Mutating a minibinder against a bacterial phosphohistidine phosphatase

A tryptophan on a loop marks this site on the target, a bacterial phosphohistidine phosphatase. Nearby lie another tryptophan and a strand whose backbone is open to hydrogen bonding. Every structure and binding verdict here comes from prediction, and none is measured.

Target: MDLILWRHAEAQVLSSSGKGGADDDLQRALTAKGERQAARVAHWLNRHLADSTRILVSPAVRAQQTAEALGRPFKTVAALAPGGTVQGLLEVARWPRGVEPVLVVGHQPTLGQVAAELLAGVDQSWAVKKAAVWWLRHRERDGAAQVTLQAVVSADFA

Starting binder, 66 residues: REYELELSEPLKKALANGEISLKIEEKDGIATITFTRKDGVVVRNQTDAEYIEEIIEVLFQILESR

The predicted pose of the binder on its target:
């Protein structure tokens, strides 16, 4: 089973005139740079994602806008909102027993925590950069579960 | 392409002792990073140049967990 972790692209910072509540954070939109980041990474993803891929997206505007760059249908999943847990993400993805690949568009620190837990069994948050993709694969080898890191792609490469 | 890499002290020591080897190959702007441990365990990943240092340390942690 493939689990593809995608951090939302660069988003606008909260205005000092706003109240700074959780709803204001959820409404933060991508910057012009963030839109270009999302487009570049979406181009790469569209060459590599299987057509059967389940796409699960945080309700945050910045994540919705990032996922829209794919031009594919996706589901909004509340468990993927900022502050979501590792367990909540893995449950909605049906990791590792799902048949279909899953792309999750979400947030730090949760994405970095998922990667560290699955790949190395450590309680850390690895640095998943804005718009970056971390592609994980679960398979059984010799009756034992194995998780491999297939690719890491940054938007800022070019 | 030449990279000026800042590596953790545990990683430098493992390289210097011959406990692991590190290979970096770049093609079309994608770097393939391969670690080989003395006992034959291999971890490999592809990344872009911006992530090379971070991914080297991540792959080392994965290798240490195996």
């Amino acid at each position: 089973m493939d689990l593809i972790l995608w951090r939302h692209a660069e988003a606008q910072v909260l205005s000092s005139s706003g109240k700074g509540g959780a709803d204001d954070d959820l409404q933060r939109a991508l910057t012009a740079k963030g839109e270009r980041q999302a487009a570049r990474v979406a181009h790469w993803l569209n060459r590599h994602l299987a057509d059967s891929t389940r796409i699960l997206v945080s309700p945050a505007v910045r994540a919705q806008q990032t996922a829209e760059a794919l031009g594919r249908p996706f589901k909004t999943v509340a468990a993927l909102a900022p502050g979501g847990t590792v367990q909540g993400l893995l449950e909605v993805a049906r990791w590792p027993r799902g048949v279909e690949p899953v792309l999750v568009v979400g947030h730090q620190p949760t994405l970095g925590q998922v990667a560290a837990e699955l790949l190395a069994g450590v309680d850390q948050s690895w640095a998943v950069k804005k718009a970056a993709v971390w592609w994980l694969r679960h398979r059984e080898r010799d009756g034992a579960a194995q998780v491999t890191l297939q690719a890491v792609v940054s938007a800022d490469f070019a | 392409r030449e990279y000026e890499l800042e590596l953790s002290e545990p990683l430098k020591k493992a390289l210097a002792n011959g406990e692991i080897s590190l290979k970096i190959e770049e093609k079309d702007g994608i770097a393939t990073i391969t670690f080989t441990r003395k006992d034959g365990v291999v971890v490999r990943n592809q990344t872009d140049a911006e992530y090379i240092e971070e991914i080297i340390e991540v792959l080392f942690q994965i290798l240490e967990s195996r």

Mutations are always in the binder. Each mutant is made from the running best, initially the starting design, and compared with it.

Q: Q46 pairs backbones with target V152, and E54 forms a salt bridge with target K129. Q46G with E54A: keep or toss?

A: Toss; predicted binding worsens, and no reliable pose emerges. The salt bridge may matter in this arrangement, but neither mutation is tested alone.

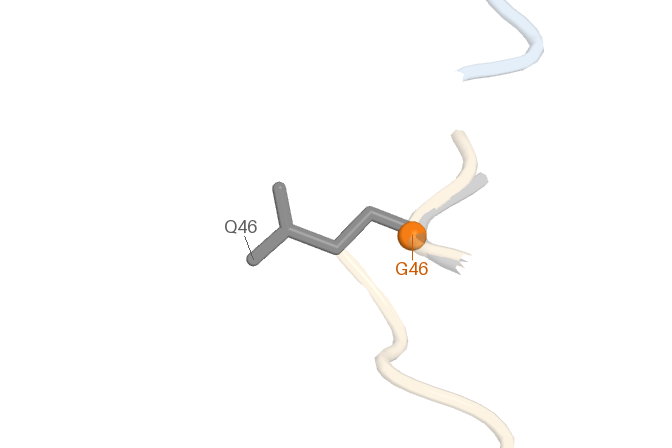
Q46G on the earlier pose, with the old side chain gray, the new orange, and no target residue (blue in other close-ups) near enough to draw. Only one of the repeated predictions is pictured each time, with dashes for its possible hydrogen bonds; the text counts only contacts that most of the models share.

Q: G29 grazes target F157, while Y51 nestles among target K129, A132, V152 and S154. Does G29P with Y51K bring stronger binding?

A: No, predicted binding weakens, and the placement is uncertain. Lysine probably replaces a packed aromatic ring poorly.

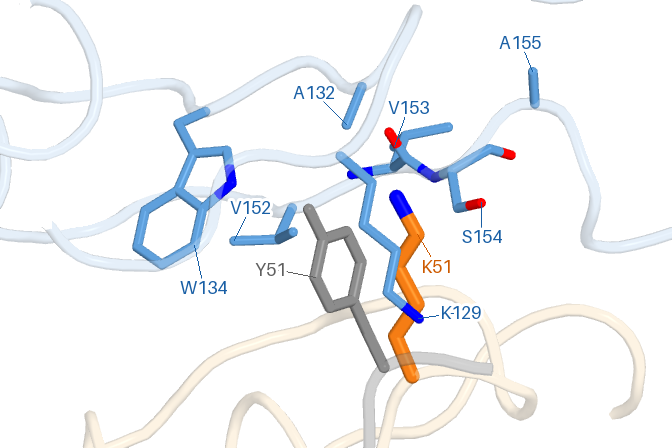
Y51K on the earlier pose, near target K129, A132 and V152.

Q: D48 hydrogen-bonds to the backbone of target S154, E54 pairs with target K129, and S65 touches target A120. With D48P, E54D and S65A, would binding suffer?

A: Yes, it is predicted to suffer, with no dependable pose. Proline may distort the binder's third strand, and aspartate has less reach than glutamate.

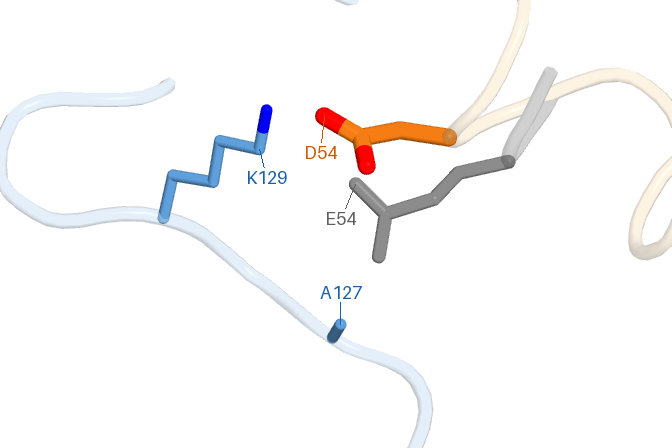
E54D on the earlier pose, near target A127 and K129.

Q: N45 touches target L149 and A151, E50 sits near target D156, and V58 rests on target W126 and W134. What happens with N45H, E50K and V58N?

A: Predicted binding gets weaker, and the pose is unresolved. A polar amide against the tryptophans may cost more than relieving charge repulsion gains.

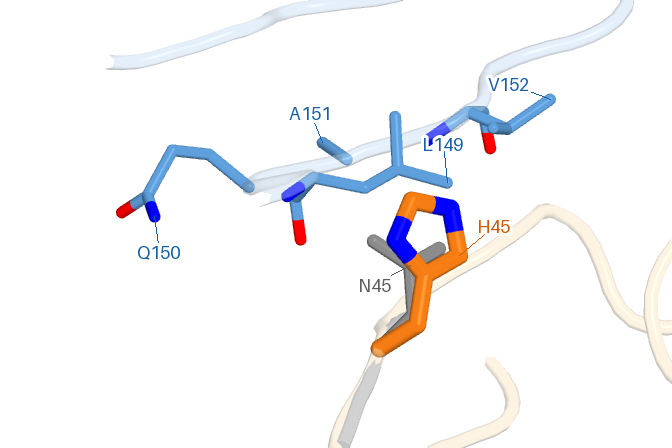
N45H on the earlier pose, near target L149 and A151.

Q: N45 hydrogen-bonds to the backbone of target L149, and S65 meets target A120. Does N45F with S65F weaken or strengthen binding?

A: It weakens predicted binding, leaving no convincing pose. Bulky rings may crowd these positions, and phenylalanine's side chain cannot make that hydrogen bond.

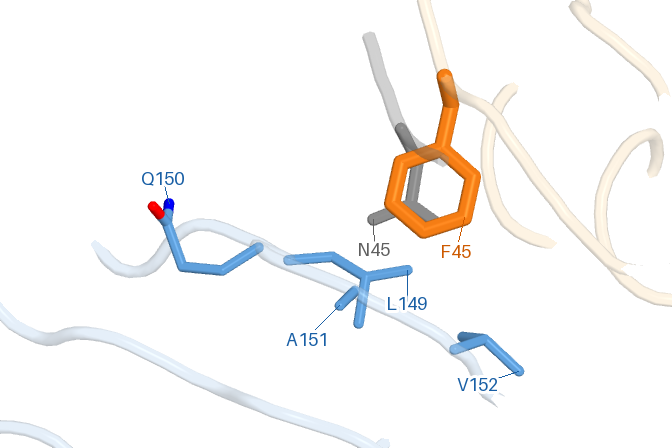
N45F beside target L149, Q150 and A151.

Q: Q46 pairs with target V152, and Y51 hydrogen-bonds to the target backbone at A127 and K129. Would Q46R with Y51I disrupt binding?

A: Yes, modelled binding is worse, and the binder cannot be placed reliably. Losing tyrosine's ring and hydroxyl is a plausible cause, though arginine may contribute.

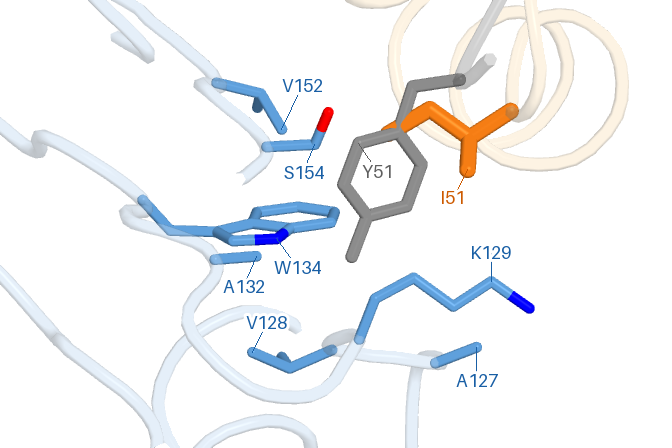
Y51I among target A127, K129 and V152.

Q: I30 brushes target F157, D48 lies against it, and E50 touches target D156. I30Y, D48E and E50L: keep or toss?

A: Toss; computed binding worsens. Without a trustworthy pose, the contacts offer no explanation.

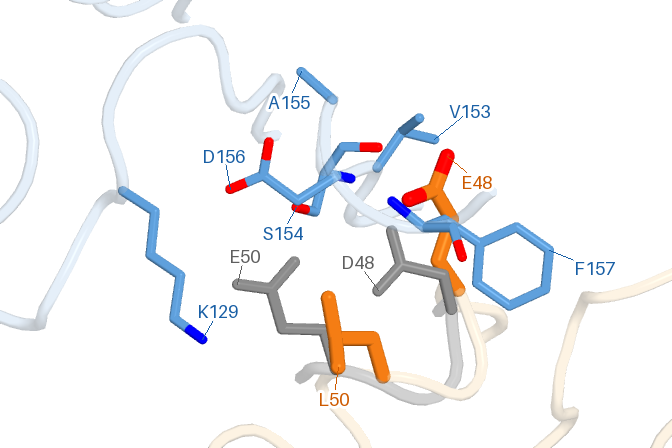
D48E and E50L on the earlier pose, near target S154, D156 and F157.

Q: N45 contacts target L149 and A151, and Q46 pairs with target V152. Does N45S with Q46G bring stronger binding?

A: Yes, far stronger binding is predicted, and this mutant becomes the running best. S45 keeps the hydrogen bond to target L149, G46 pairs backbones with both target Q150 and V152, and R66 gains a bond to the backbone of target L119. Smaller residues may let the strands pair more fully. Q46G fares poorly alongside E54A, so the credit goes to the combination.

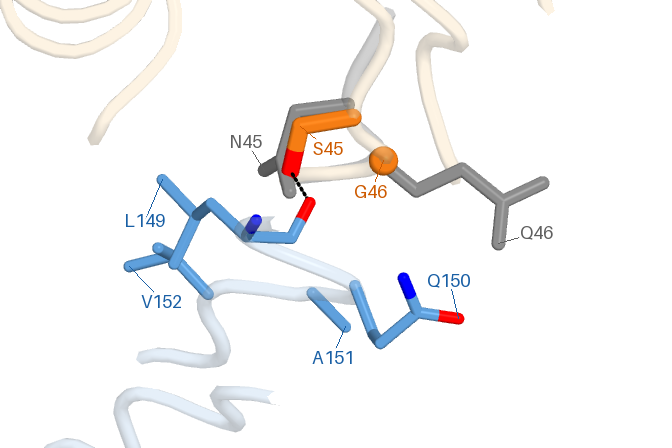
N45S and Q46G along target L149 to V152.

Q: Y51 now also hydrogen-bonds to target W134, E54 still pairs with target K129, and Q61 lies on target W126. With Y51F, E54A and Q61L, would binding suffer?

A: Yes, predicted binding suffers badly, and no clear pose remains. Removing the hydroxyl and salt bridge together may loosen the hold around target K129.

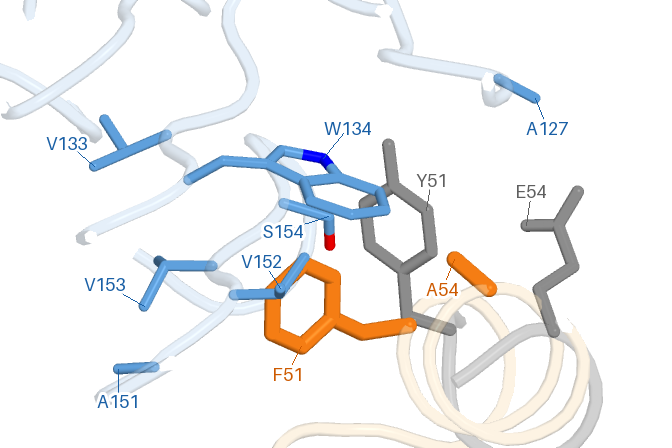
Y51F and E54A on the earlier pose, near target A127, W134 and V152.

Q: G46 pairs with target Q150 and V152, while Y51 sits among target K129, A132 and W134. What happens with G46K and Y51N?

A: Predicted binding gets much weaker. K46 keeps the backbone pairing and touches target A151, but N51 only hydrogen-bonds to target K129, which loses its bonds to binder E50 and E54. The missing aromatic packing seems the likelier cause.

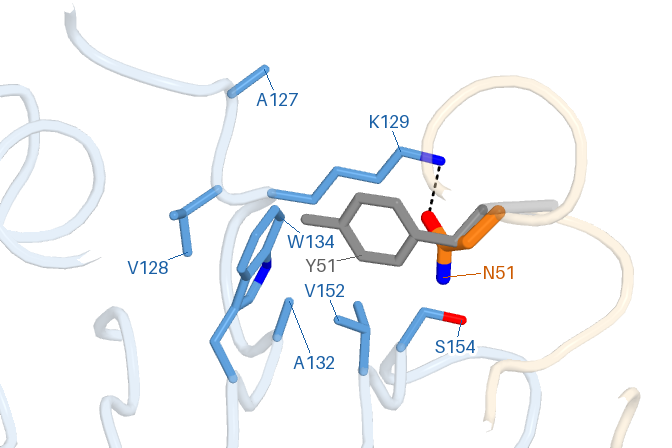
Y51N among target K129, A132 and W134.

Q: I20 has no lasting target contact, and V58 rests on target W126 and W134. Does I20V with V58A weaken or strengthen binding?

A: It greatly weakens predicted binding, leaving the pose in doubt. Alanine may be too short to meet both rings in this arrangement, and I20V could alter the binder's own packing.

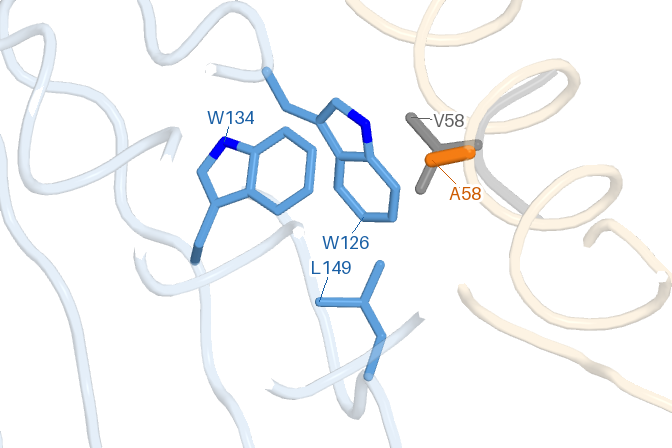
V58A beside target W126, W134 and L149.

Q: E54 pairs with target K129, I55 touches target W134 and V152, and V58 meets target W126 and W134. Would E54A, I55N and V58A disrupt binding?

A: No, they enhance predicted binding, and this mutant becomes the running best. The pose shifts: A54 touches target V152, N55 hydrogen-bonds to that residue's backbone, and A58 rests on target W134. T47 gains packing and a hydrogen bond with target W44, while the binder's third strand loses its bonds to target L149 and V152. Both alanines appear in earlier losing mutants, so they may suit only the shifted pose, with N55 taking over the bonding to target V152.

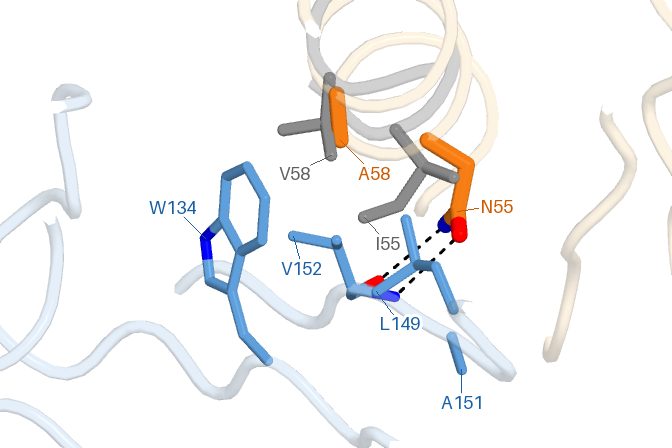
V58A and I55N near target W134 and V152, with the old binder laid onto the new pose.

Q: K13 makes no regular target contact, R44 skims target L149, and Q61 lies on target W126. K13A, R44E and Q61L: keep or toss?

A: Toss; predicted binding worsens sharply. L61 still touches target W126, but S45 loses target Q150 and T47 loses target W44. The mutated residues' own contacts do not explain these losses.

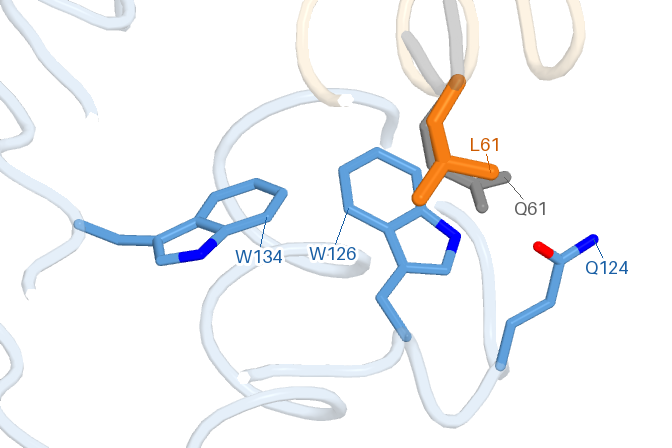
Q61L beside target Q124, W126 and W134.

Q: P10 and L22 lack steady contact with the target, while Q61 meets target W126. Do P10E, L22M and Q61L bring stronger binding?

A: No, modelled binding weakens greatly, with no settled pose. Q61L is again a suspect, though the other mutations could disturb the binder's fold.

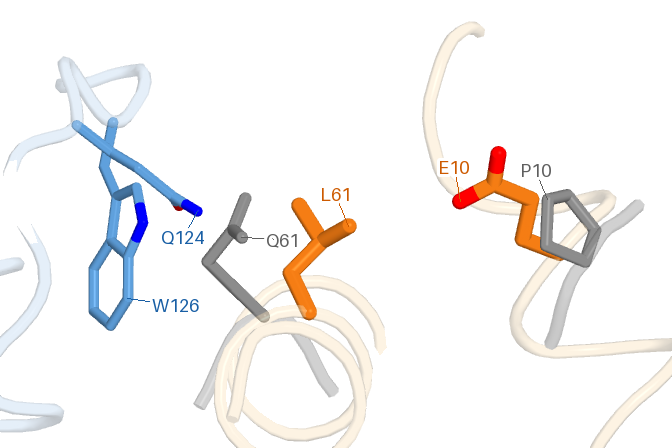
Q61L and P10E on the earlier pose, with target Q124 and W126.

Q: Y51 now rests on target V153, and Q61 remains on target W126. With Y51F and Q61L, would binding suffer?

A: Yes, it is predicted to suffer heavily, and the placement is unreliable. Both mutations remove polar groups, hinting that a greasier surface does not suit these positions.

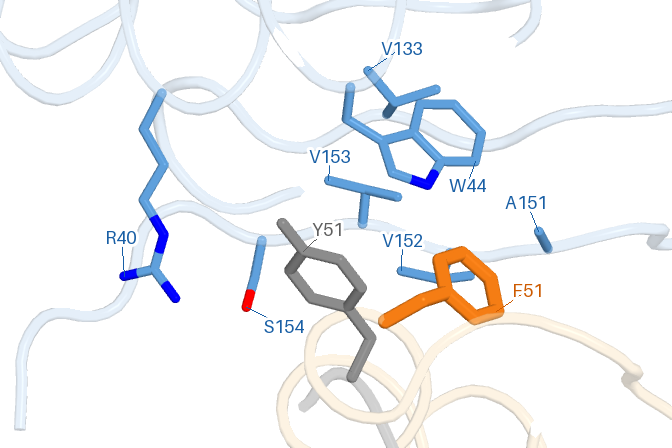
Y51F on the earlier pose, near target R40, W44 and V153.

Q: Y51 touches target V153, while I20 and L63 have no consistent target partner. What happens with I20V, Y51F and L63I?

A: Predicted binding gets far weaker. F51 meets target W44, V153 and S154, and D48 replaces T47 in hydrogen-bonding to target W44, but S45 loses its packing on target L149 and Q150. The binder's strand may be pulled out of place, whether by F51 or by changes within the fold.

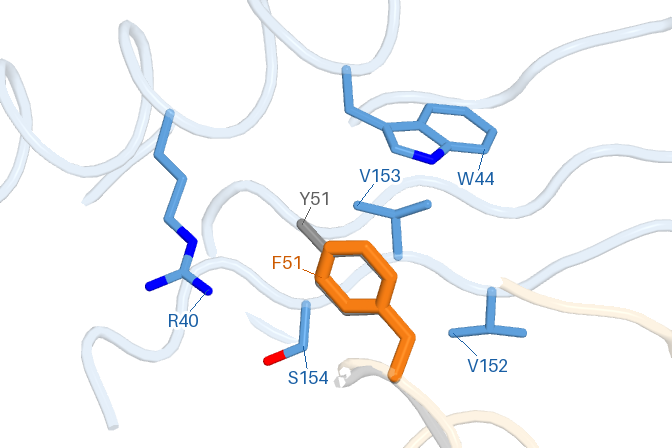
Y51F beside target W44, V153 and S154.

The best design overall carries N45S, Q46G, E54A, I55N and V58A, and is predicted to bind far better than the start.

Final binder: REYELELSEPLKKALANGEISLKIEEKDGIATITFTRKDGVVVRSGTDAEYIEANIEALFQILESR

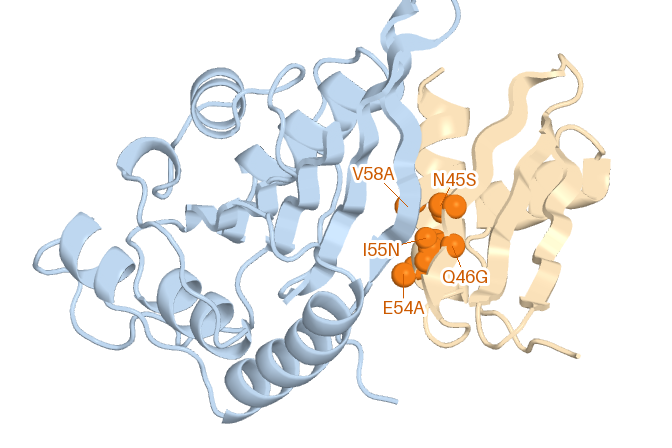
The final complex, with the target pale blue, the binder pale orange and side chains that differ from the start as orange spheres.

The predictions favor small binder residues along the target strand: S45 against target L149 and Q150, G46 pairing backbones with target Q150, and T47 hydrogen-bonding to target W44. On the binder's second helix they favor, as a set, alanines at 54 and 58 against target V152 and W134, and an amide at 55 that bonds to the backbone of target V152.

In the final model, hydrophobic I62 covers target L119, W126 and L149, with Q61 also on target W126. Acidic D48 and E50 form salt bridges with target R47 and R40, respectively, while S65 hydrogen-bonds to target Q124 and R66 to the backbone of target L119.

The predictions disfavor mutants with rings at 45, leucine at 61, or any tested replacement of Y51. Every mutation comes with companions, so these preferences apply to combinations, and a side chain that fares poorly in one pose may suit another.